Minibinder variants against a MarR-family regulator

The target was a MarR-family DNA-binding transcriptional regulator from Gammaproteobacteria.

Target sequence: MMTIDKDKVFKNSRLTYRLETLANNAISANDPLFVEKLGCNIREMRILRLIDDHPGIEFNEIMRISGLDRSLVSRLIRSLLEKTLILRVNNTEDARRYGLFTTDTGKTCRQLGRELSDAAEALLLQPLEPAEVEQLKALLGRLLSWVRSDDYQTGVQAMYGSFRGREER

The starting design was a helical minibinder of 64 residues.

Starting sequence: MSKSLRAALKNWRLAKTIEEVELVIAYLTWVARGQTNPKKKAGLLKKIKKLKKRLARLKAEAAQ

Modelled complex:
């Protein structure tokens, strides 16, 4: 019985699939160590970092910055609250709003998580030369700036117009 | 959240430990960013300034 060759699927795929597959495989490989050493997984650590860097950050800001959907962000925040790595405090001027803040335990966890993240990054990048790493980071940065730009959004809308015109005939 | 931390959030003068003072500073800074009333915002900034002096003193004592 023939087995699907995932290496050929990956090699023939578009860039966005390649990036997603790379990220998912790296996360899956490293999550057990993060859970064992820190008590939280990589996604929780990323949210914890956002909160530590931006005390008072609100739920909608986390969704916007992370790009994660509401249910996933809610689950991650609830997990961090249960682990007492963060606190939630209501705004005295608007009780419907709350801000998120790291605890001392959360700050320690974030600092230890930085060490693990640095090691995981070094391992991921091991097959690349230093110049290749710098070039990769620069290229990814340019693409990220582009997809966040108004010009990119305009281009997406132009594609809608092109496909809509064809269908209307 | 501890009782002393909750009390400090309600009354900044009760913040005594480095952790409590840092949290109350972060909290009041967040509240001040959202404050549109200039008089209320100025009051918040004064509290933050006093807390930052307290924090510096506490950190200096801890380093000894």
């Amino acid at each position: 019985m023939m087995t699907i060759d995932k290496d050929k699927v990956f090699k023939n795929s578009r860039l966005t699939y390649r990036l997603e597959t790379l990220a998912n495989n790296a996360i899956s490989a490293n999550d057990p160590l993060f859970v064992e050493k820190l008590g939280c997984n990589i996604r929780e650590m990323r949210i914890l970092r956002l909160i530590d860097d931006h005390p008072g950050i609100e739920f909608n800001e986390i969704m916007r910055i992370s790009g994660l959907d509401r249910s996933l962000v809610s689950r991650l925040i609830r997990s961090l609250l249960e682990k007492t790595l963060i606190l939630r405090v209501n705004n005295t001027e608007d009780a419907r709003r709350y801000g998120l803040f790291t605890t001392d335990t959360g700050k320690t966890c974030r600092q230890l998580g930085r060490e693990l993240s640095d090691a995981a990054e070094a391992l991921l990048l091991q097959p690349l030369e230093p110049a290749e790493v710098e070039q990769l980071k620069a290229l990814l940065g340019r693409l990220l700036s582009w997809v966040r730009s108004d010009d990119y959004q305009t281009g997406v809308q132009a594609m809608y117009g092109s496909f809509r015109g064809r269908e209307e005939r | 959240m501890s009782k002393s931390l909750r009390a400090a959030l309600k009354n900044w003068r009760l913040a005594k430990t480095i952790e409590e003072v840092e949290l109350v500073i972060a909290y009041l800074t967040w509240v001040a960013r959202g404050q549109t009333n200039p008089k209320k915002k100025a009051g918040l900034l004064k509290k933050i300034k006093k807390l930052k002096k307290r924090l510096a003193r506490l950190k200096a004592e801890a380093a000894q």

The site comprised strands carrying Leu87, Val89 and Phe101, loops around Pro55 and Glu93, and a helix bearing Asp104 and Lys107. Residues numbered above 50 here are the target's; the rest, and all mutations, are the binder's. All structures and outcomes were computed, and none was measured experimentally. Each variant was built on and compared with the working design, the best up to that point.

1. W30Y + V31Q changed the binder's second helix, where Trp30 lay against Gly56, Glu58, Asn90, Asn91, Tyr98, Gly99 and Phe101, and Val31 grazed the Asn91–Glu93 loop. The variant ranked far lower. Tyr30 kept most of that packing and Gln31 hydrogen-bonded to Thr92, but Leu9 and Leu23 lost contact with Val89 and Leu87. The added polar contacts apparently did not make up for the lost hydrophobic ones.

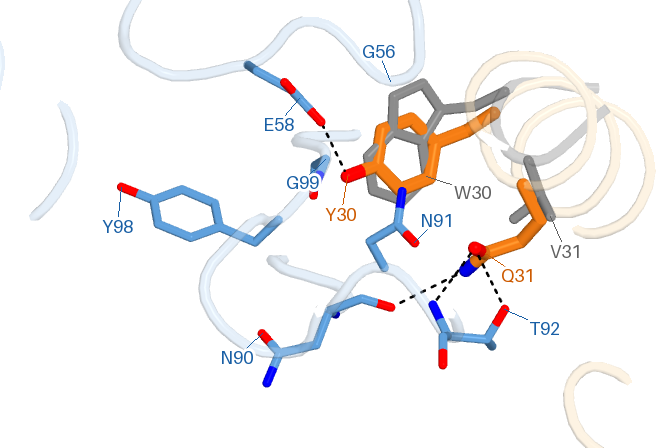
W30Y + V31Q near Gly56, Glu58 and Thr92, with old side chains gray, new ones orange and target residues blue. These views use one predicted model apiece and draw its polar contacts as dashes; some don't hold up in repeat predictions, and the text doesn't count them.

2. E19R + L23W replaced Glu19, which hydrogen-bonded to the backbone of Asp104 despite their like charges, and Leu23, which rested on Leu87 and Phe101. The pair was predicted to destabilize the complex severely. No reliable binding mode emerged; tryptophan may have been too bulky for the space leucine filled.

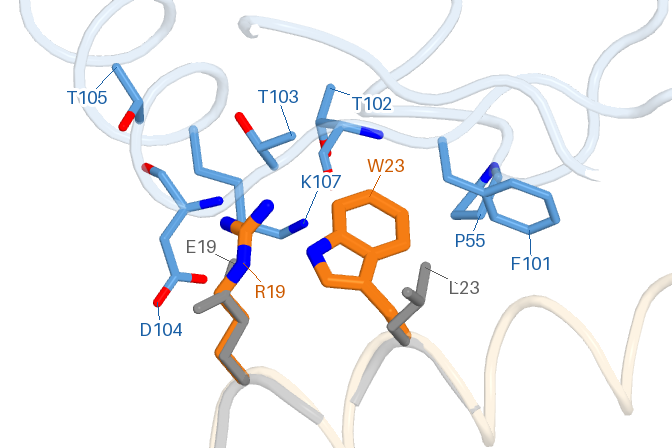
E19R + L23W near Phe101 and Asp104, overlaid on the earlier pose.

3. L9I + E19D + E22N + V31I altered first-helix Leu9 on Val89, two glutamates near Asp104, and the loosely placed Val31. The modelled interaction got weaker. Ile9 still met Val89 and Ile31 reached Asn91, while Asn22 made no lasting contact. Asp19 kept the repulsive charge without the backbone hydrogen bond, a plausible cost of its shorter reach.

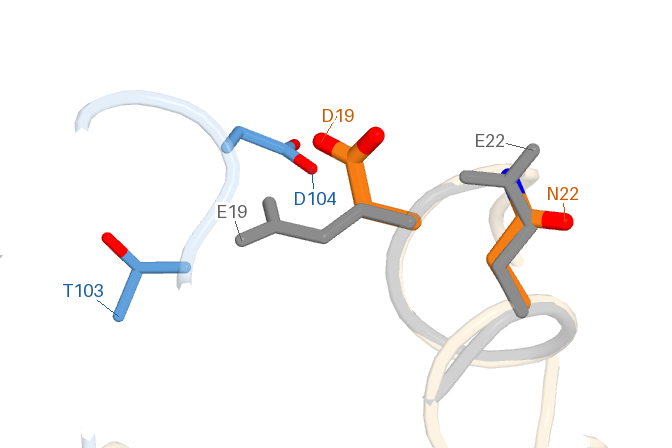
E19D + E22N beside Thr103 and Asp104.

4. L5Y + A26F + Y27D + W30L changed Leu5, which skimmed Leu87, and three residues lying on Phe101. Among them, Tyr27 also covered Val89 and hydrogen-bonded to the backbone of Asn90 and Thr92. The set was predicted to be very damaging. The binder could not be placed with confidence, probably because two central aromatic rings had gone.

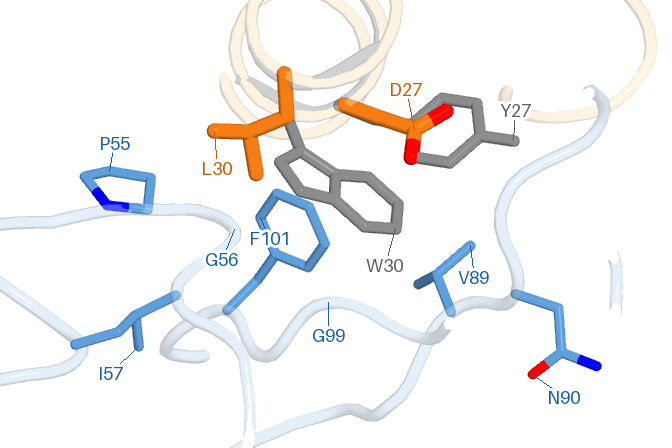
Y27D + W30L near Val89, Gly99 and Phe101, overlaid on the earlier pose.

5. E22H + L23T removed a negative charge near Asp104 and the leucine spanning Leu87 and Phe101. This variant ranked far below the working design. His22 only brushed Lys107, and Thr23 held no stable contact. A short, polar side chain seemed poorly suited to that hydrophobic patch.

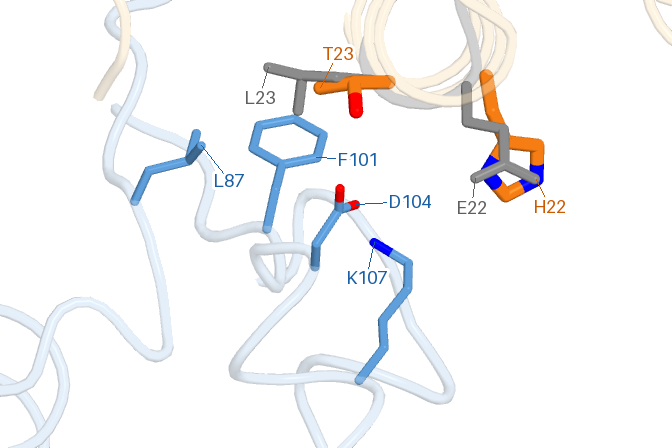
E22H + L23T near Leu87, Phe101, Asp104 and Lys107.

6. W30L + P38E exchanged the tryptophan between Gly56 and Gly99, and a third-helix proline with no regular target contact. The modelled interaction became much weaker, and the pose uncertain. Glycines leave backbone exposed for a flat ring to cover, so the leucine was the likelier cause, although it was not tested alone.

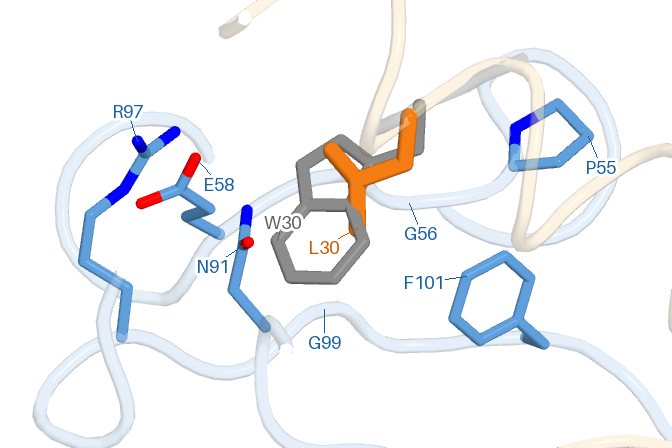
W30L near Gly56, Gly99 and Phe101, overlaid on the earlier pose.

7. E19Q + E22N + L23K + A26L neutralized both glutamates near Asp104 and replaced Leu23 and Ala26 over Phe101. Together they were predicted to destabilize the complex greatly. No dependable pose was found. Any relief of repulsion may have been outweighed by putting lysine on a nonpolar surface.

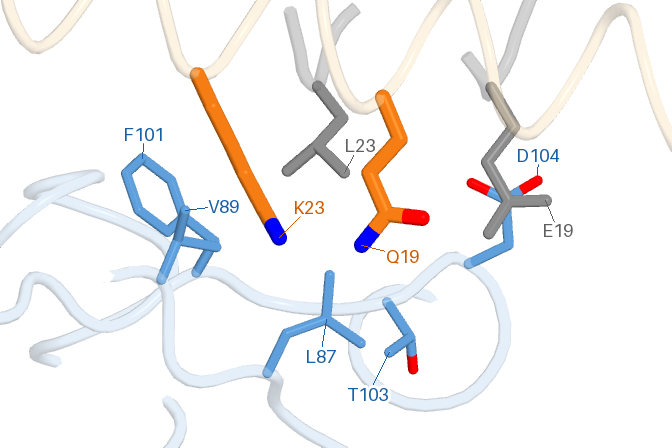
E19Q + L23K near Leu87, Phe101 and Asp104, overlaid on the earlier pose.

8. L23A + W30L + V31Q + R33K shrank two residues on Phe101, changed Val31 by the Asn91 loop, and replaced Arg33, which hydrogen-bonded to the backbone of Pro55. The ranking fell steeply. The binder's position was unresolved, plausibly because so much packing surface had been removed.

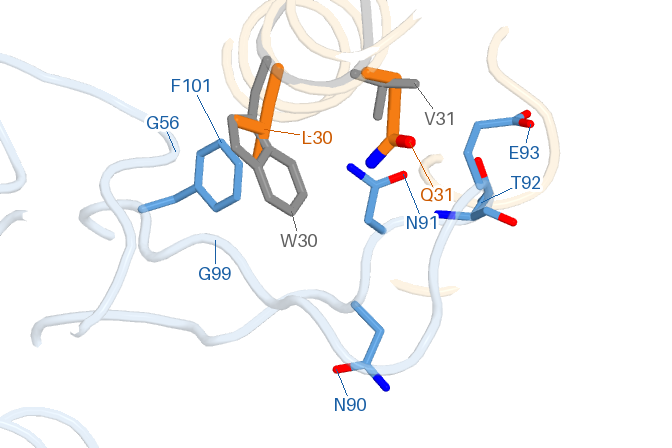
W30L + V31Q near Gly56, Asn91 and Phe101, overlaid on the earlier pose.

9. L9F + E19L + A26V + W30F altered the contacts with Val89, Asp104, Phe101 and the glycine-lined patch, respectively. The combination was predicted to be highly damaging and gave no trustworthy pose. Phenylalanine lacks the ring NH with which Trp30 could hydrogen-bond, but the four effects could not be separated.

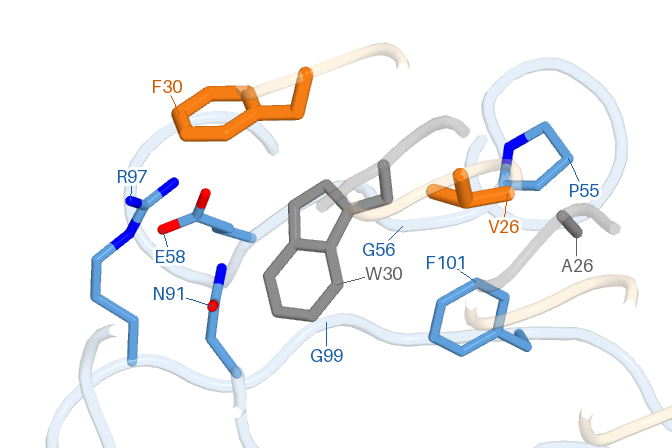
A26V + W30F near Pro55, Gly56 and Phe101, overlaid on the earlier pose.

10. A26D + V31L enlarged Ala26, on Phe101, and Val31, at the edge of the Asn91 loop. The modelled interaction got stronger, and this became the working design. Asp26 reached Pro55 as well as Phe101, and Leu31 settled against Asn91, although Met1 left Leu87. Slightly longer side chains probably filled gaps on either side of Trp30.

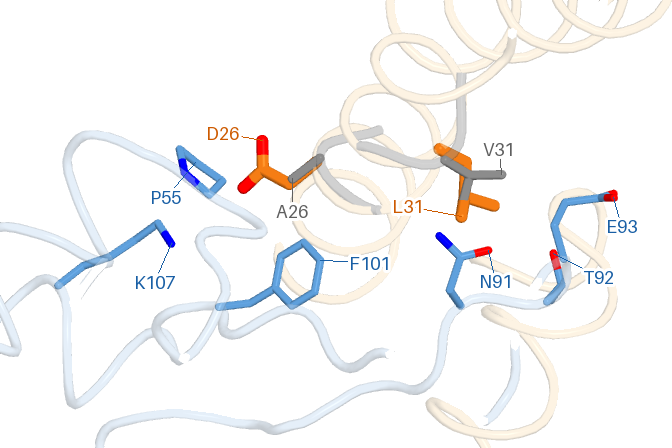
A26D + V31L near Pro55, Asn91 and Phe101.

11. D26M + R33K replaced the aspartate on Pro55 and Phe101 and the arginine bonded to the Pro55 backbone. The variant ranked lower. Met26 extended to Lys107, but Lys33 made no consistent contact and Trp30 lost touch with Asn90. Those losses may have outweighed the added packing.

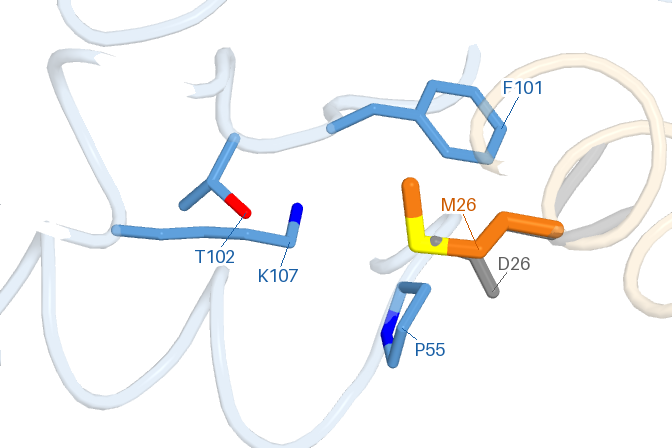
D26M near Pro55, Phe101 and Lys107.

12. E19R + R33V reversed the charge beside Asp104 and removed the arginine at Pro55. A large destabilization of the complex was predicted. Arg19 formed a salt bridge with Asp104 but also approached the positive Lys107, and Val33 no longer engaged the target. Repulsion and the lost hydrogen bond could each have contributed.

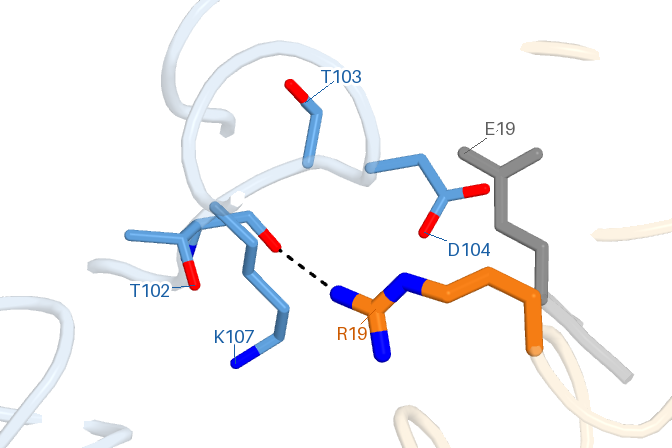
E19R beside Asp104 and Lys107.

13. E19K + E22Y + D26P + Y27E changed the glutamates near Asp104, the aspartate on Pro55, and the tyrosine across Val89 and Phe101. The result ranked far lower, with no credible pose. Proline probably disturbed the second helix, and glutamate could hardly replace an aromatic ring on hydrophobic residues.

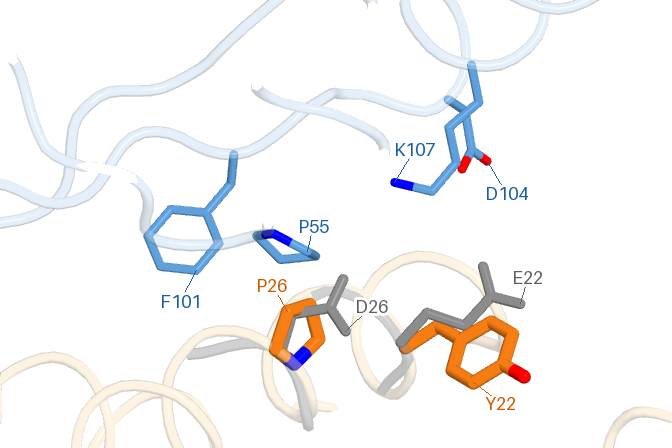
E22Y + D26P near Pro55, Phe101 and Asp104, overlaid on the earlier pose.

14. L44Y changed a third-helix leucine that had no persistent contact with the target. It was predicted to be advantageous and was carried forward. Tyr44 hydrogen-bonded to Glu93, while Tyr27 regained its bond to the Thr92 backbone and Leu31 added packing on Thr92. The long, hydroxyl-tipped side chain apparently helped seat this loop against the binder.

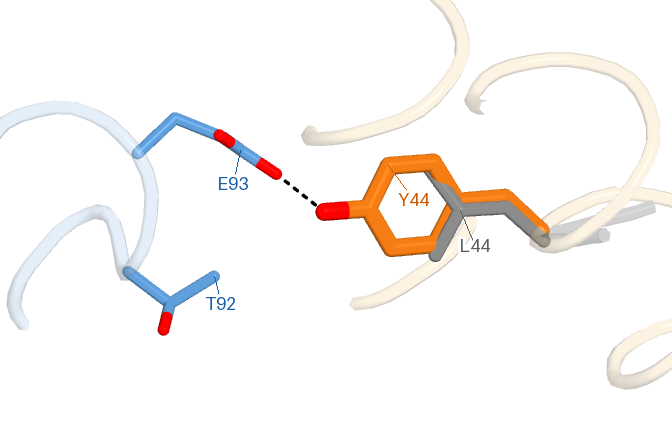
L44Y beside Thr92 and Glu93.

15. L5R + L9I + Y27K + W30Y altered the first-helix leucines near Leu87 and Val89 and both aromatics on Phe101. The modelled interaction weakened sharply. The pose shifted, and Arg5 formed a salt bridge with Asp104, but Ile9 left Val89 and Leu23 left Leu87. Lys27 kept only Val89, suggesting that tyrosine's ring and backbone hydrogen bonds had helped position the binder.

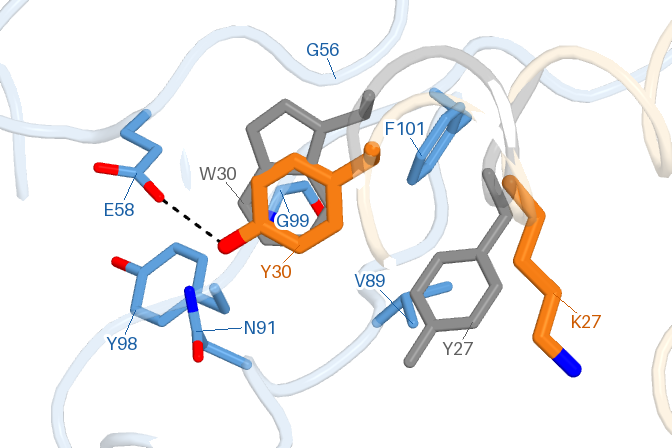
Y27K + W30Y near Gly56, Val89 and Phe101.

16. A7K + E22R + L23I + Q35T changed Ala7, which had no stable contact, Glu22 near Asp104, Leu23 on Leu87 and Phe101, and loop residue Gln35, which grazed Glu93. The set was predicted to stabilize the complex and entered the working design. Arg22 formed a salt bridge with Asp104, bonded to the Thr102 backbone and lay against Lys107 despite their like charges. Thr35 hydrogen-bonded to Glu93, though Lys40 lost its salt bridge there. Ile23 retained only Leu87, and Lys7 stayed clear. Turning repulsion from Asp104 into attraction probably helped, but no mutation was isolated.

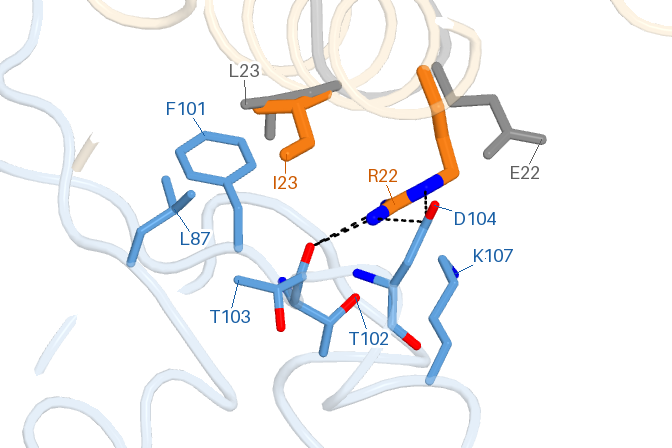
E22R + L23I near Leu87, Thr102, Asp104 and Lys107.

17. L9A + I23L + Y27V + W30Y trimmed both residues on Val89, restored leucine where Ile23 met Leu87, and replaced the central tryptophan. The variant ranked much lower. In a shifted pose, Ala9 lost Val89, Leu23 met only Phe101, and Val27 packed without hydrogen bonds. Arg22 lost its bonds to Thr102 and Asp104, suggesting that these depended on how the central residues seated the helix.

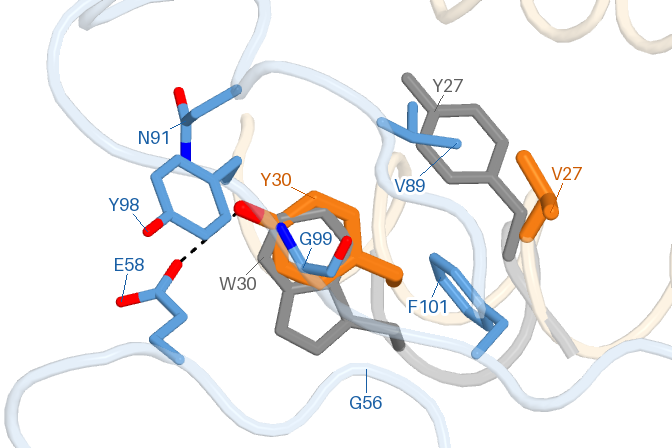
Y27V + W30Y near Gly56, Val89 and Phe101.

18. W30K replaced the ring covering Gly56, Glu58, Asn91, Tyr98, Gly99 and Phe101. This single mutation was predicted to be severely damaging, and no well-defined pose remained. Even with Glu58 nearby, a flexible, charged chain apparently could not substitute for a broad, flat ring.

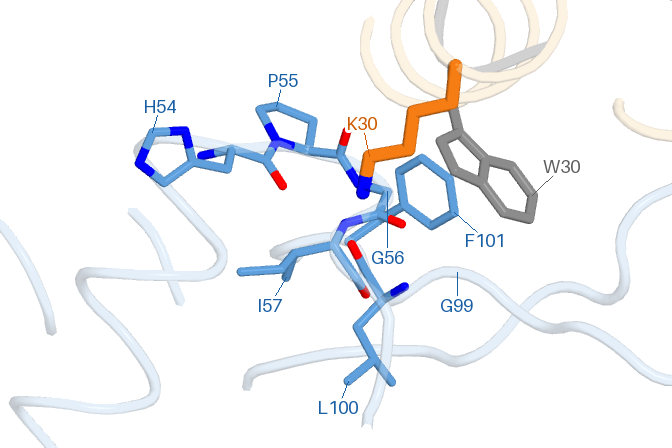
W30K near Gly56, Gly99 and Phe101, overlaid on the earlier pose.

19. L31F enlarged the leucine resting on Asn91 and Thr92. The modelled interaction got far weaker. Phe31 touched only Asn91, and Thr35 lost its hydrogen bond to Glu93. The rigid ring may have fitted the loop poorly, though these small contact changes did not fully explain so large a drop.

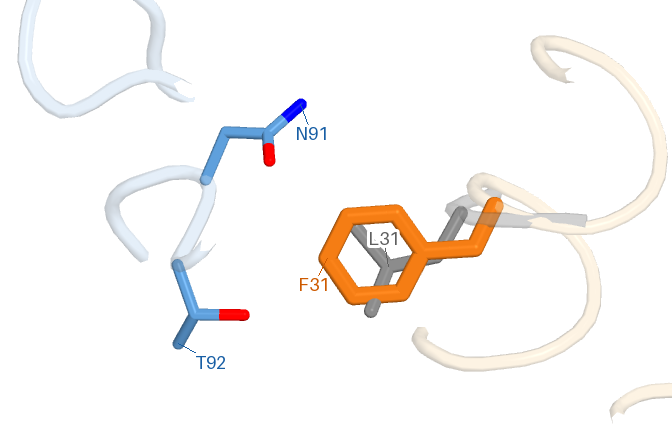
L31F beside Asn91 and Thr92.

The best design overall was variant 16, which carried A7K + E22R + L23I + A26D + V31L + Q35T + L44Y. It ranked far higher than the start, with a confidently predicted interface.

Final sequence: MSKSLRKALKNWRLAKTIEEVRIVIDYLTWLARGTTNPKKKAGYLKKIKKLKKRLARLKAEAAQ

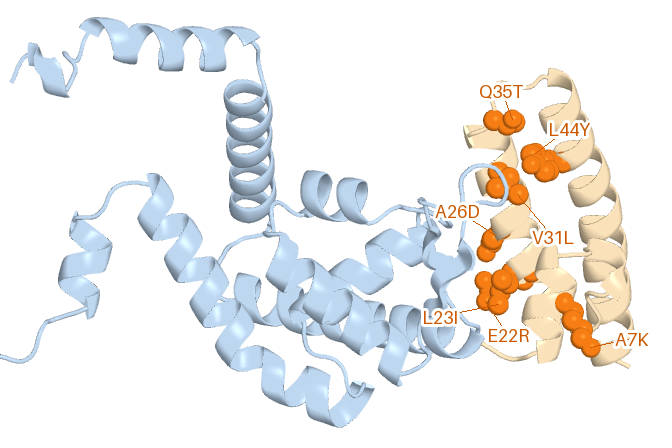
The final complex, with the target pale blue, the binder pale orange and side chains differing from the start as orange spheres.

The predictions favored an interface carried by the second helix, with Trp30 over Gly56, Gly99 and Phe101, and Tyr27 spanning Val89 and Phe101 while hydrogen-bonding to the target's backbone. Around these, they favored medium aliphatic side chains: Leu9 on Val89, isoleucine or leucine at 23 by Leu87, and Leu31 on Asn91 and Thr92. The polar rim suited Arg22 at Asp104, the compact Asp26 at Pro55, and hydroxyl groups from Thr35 and Tyr44 at Glu93. Of the retained mutations, only L44Y was tested alone.

The clearest things to avoid were lysine at 30 and phenylalanine at 31. Every other variant replacing Trp30 also ranked lower, as did all that changed Glu19, Tyr27 or Arg33 or made position 23 small, polar or bulky, though always alongside other mutations. New salt bridges and hydrogen bonds were favored only in designs that kept both central aromatic residues.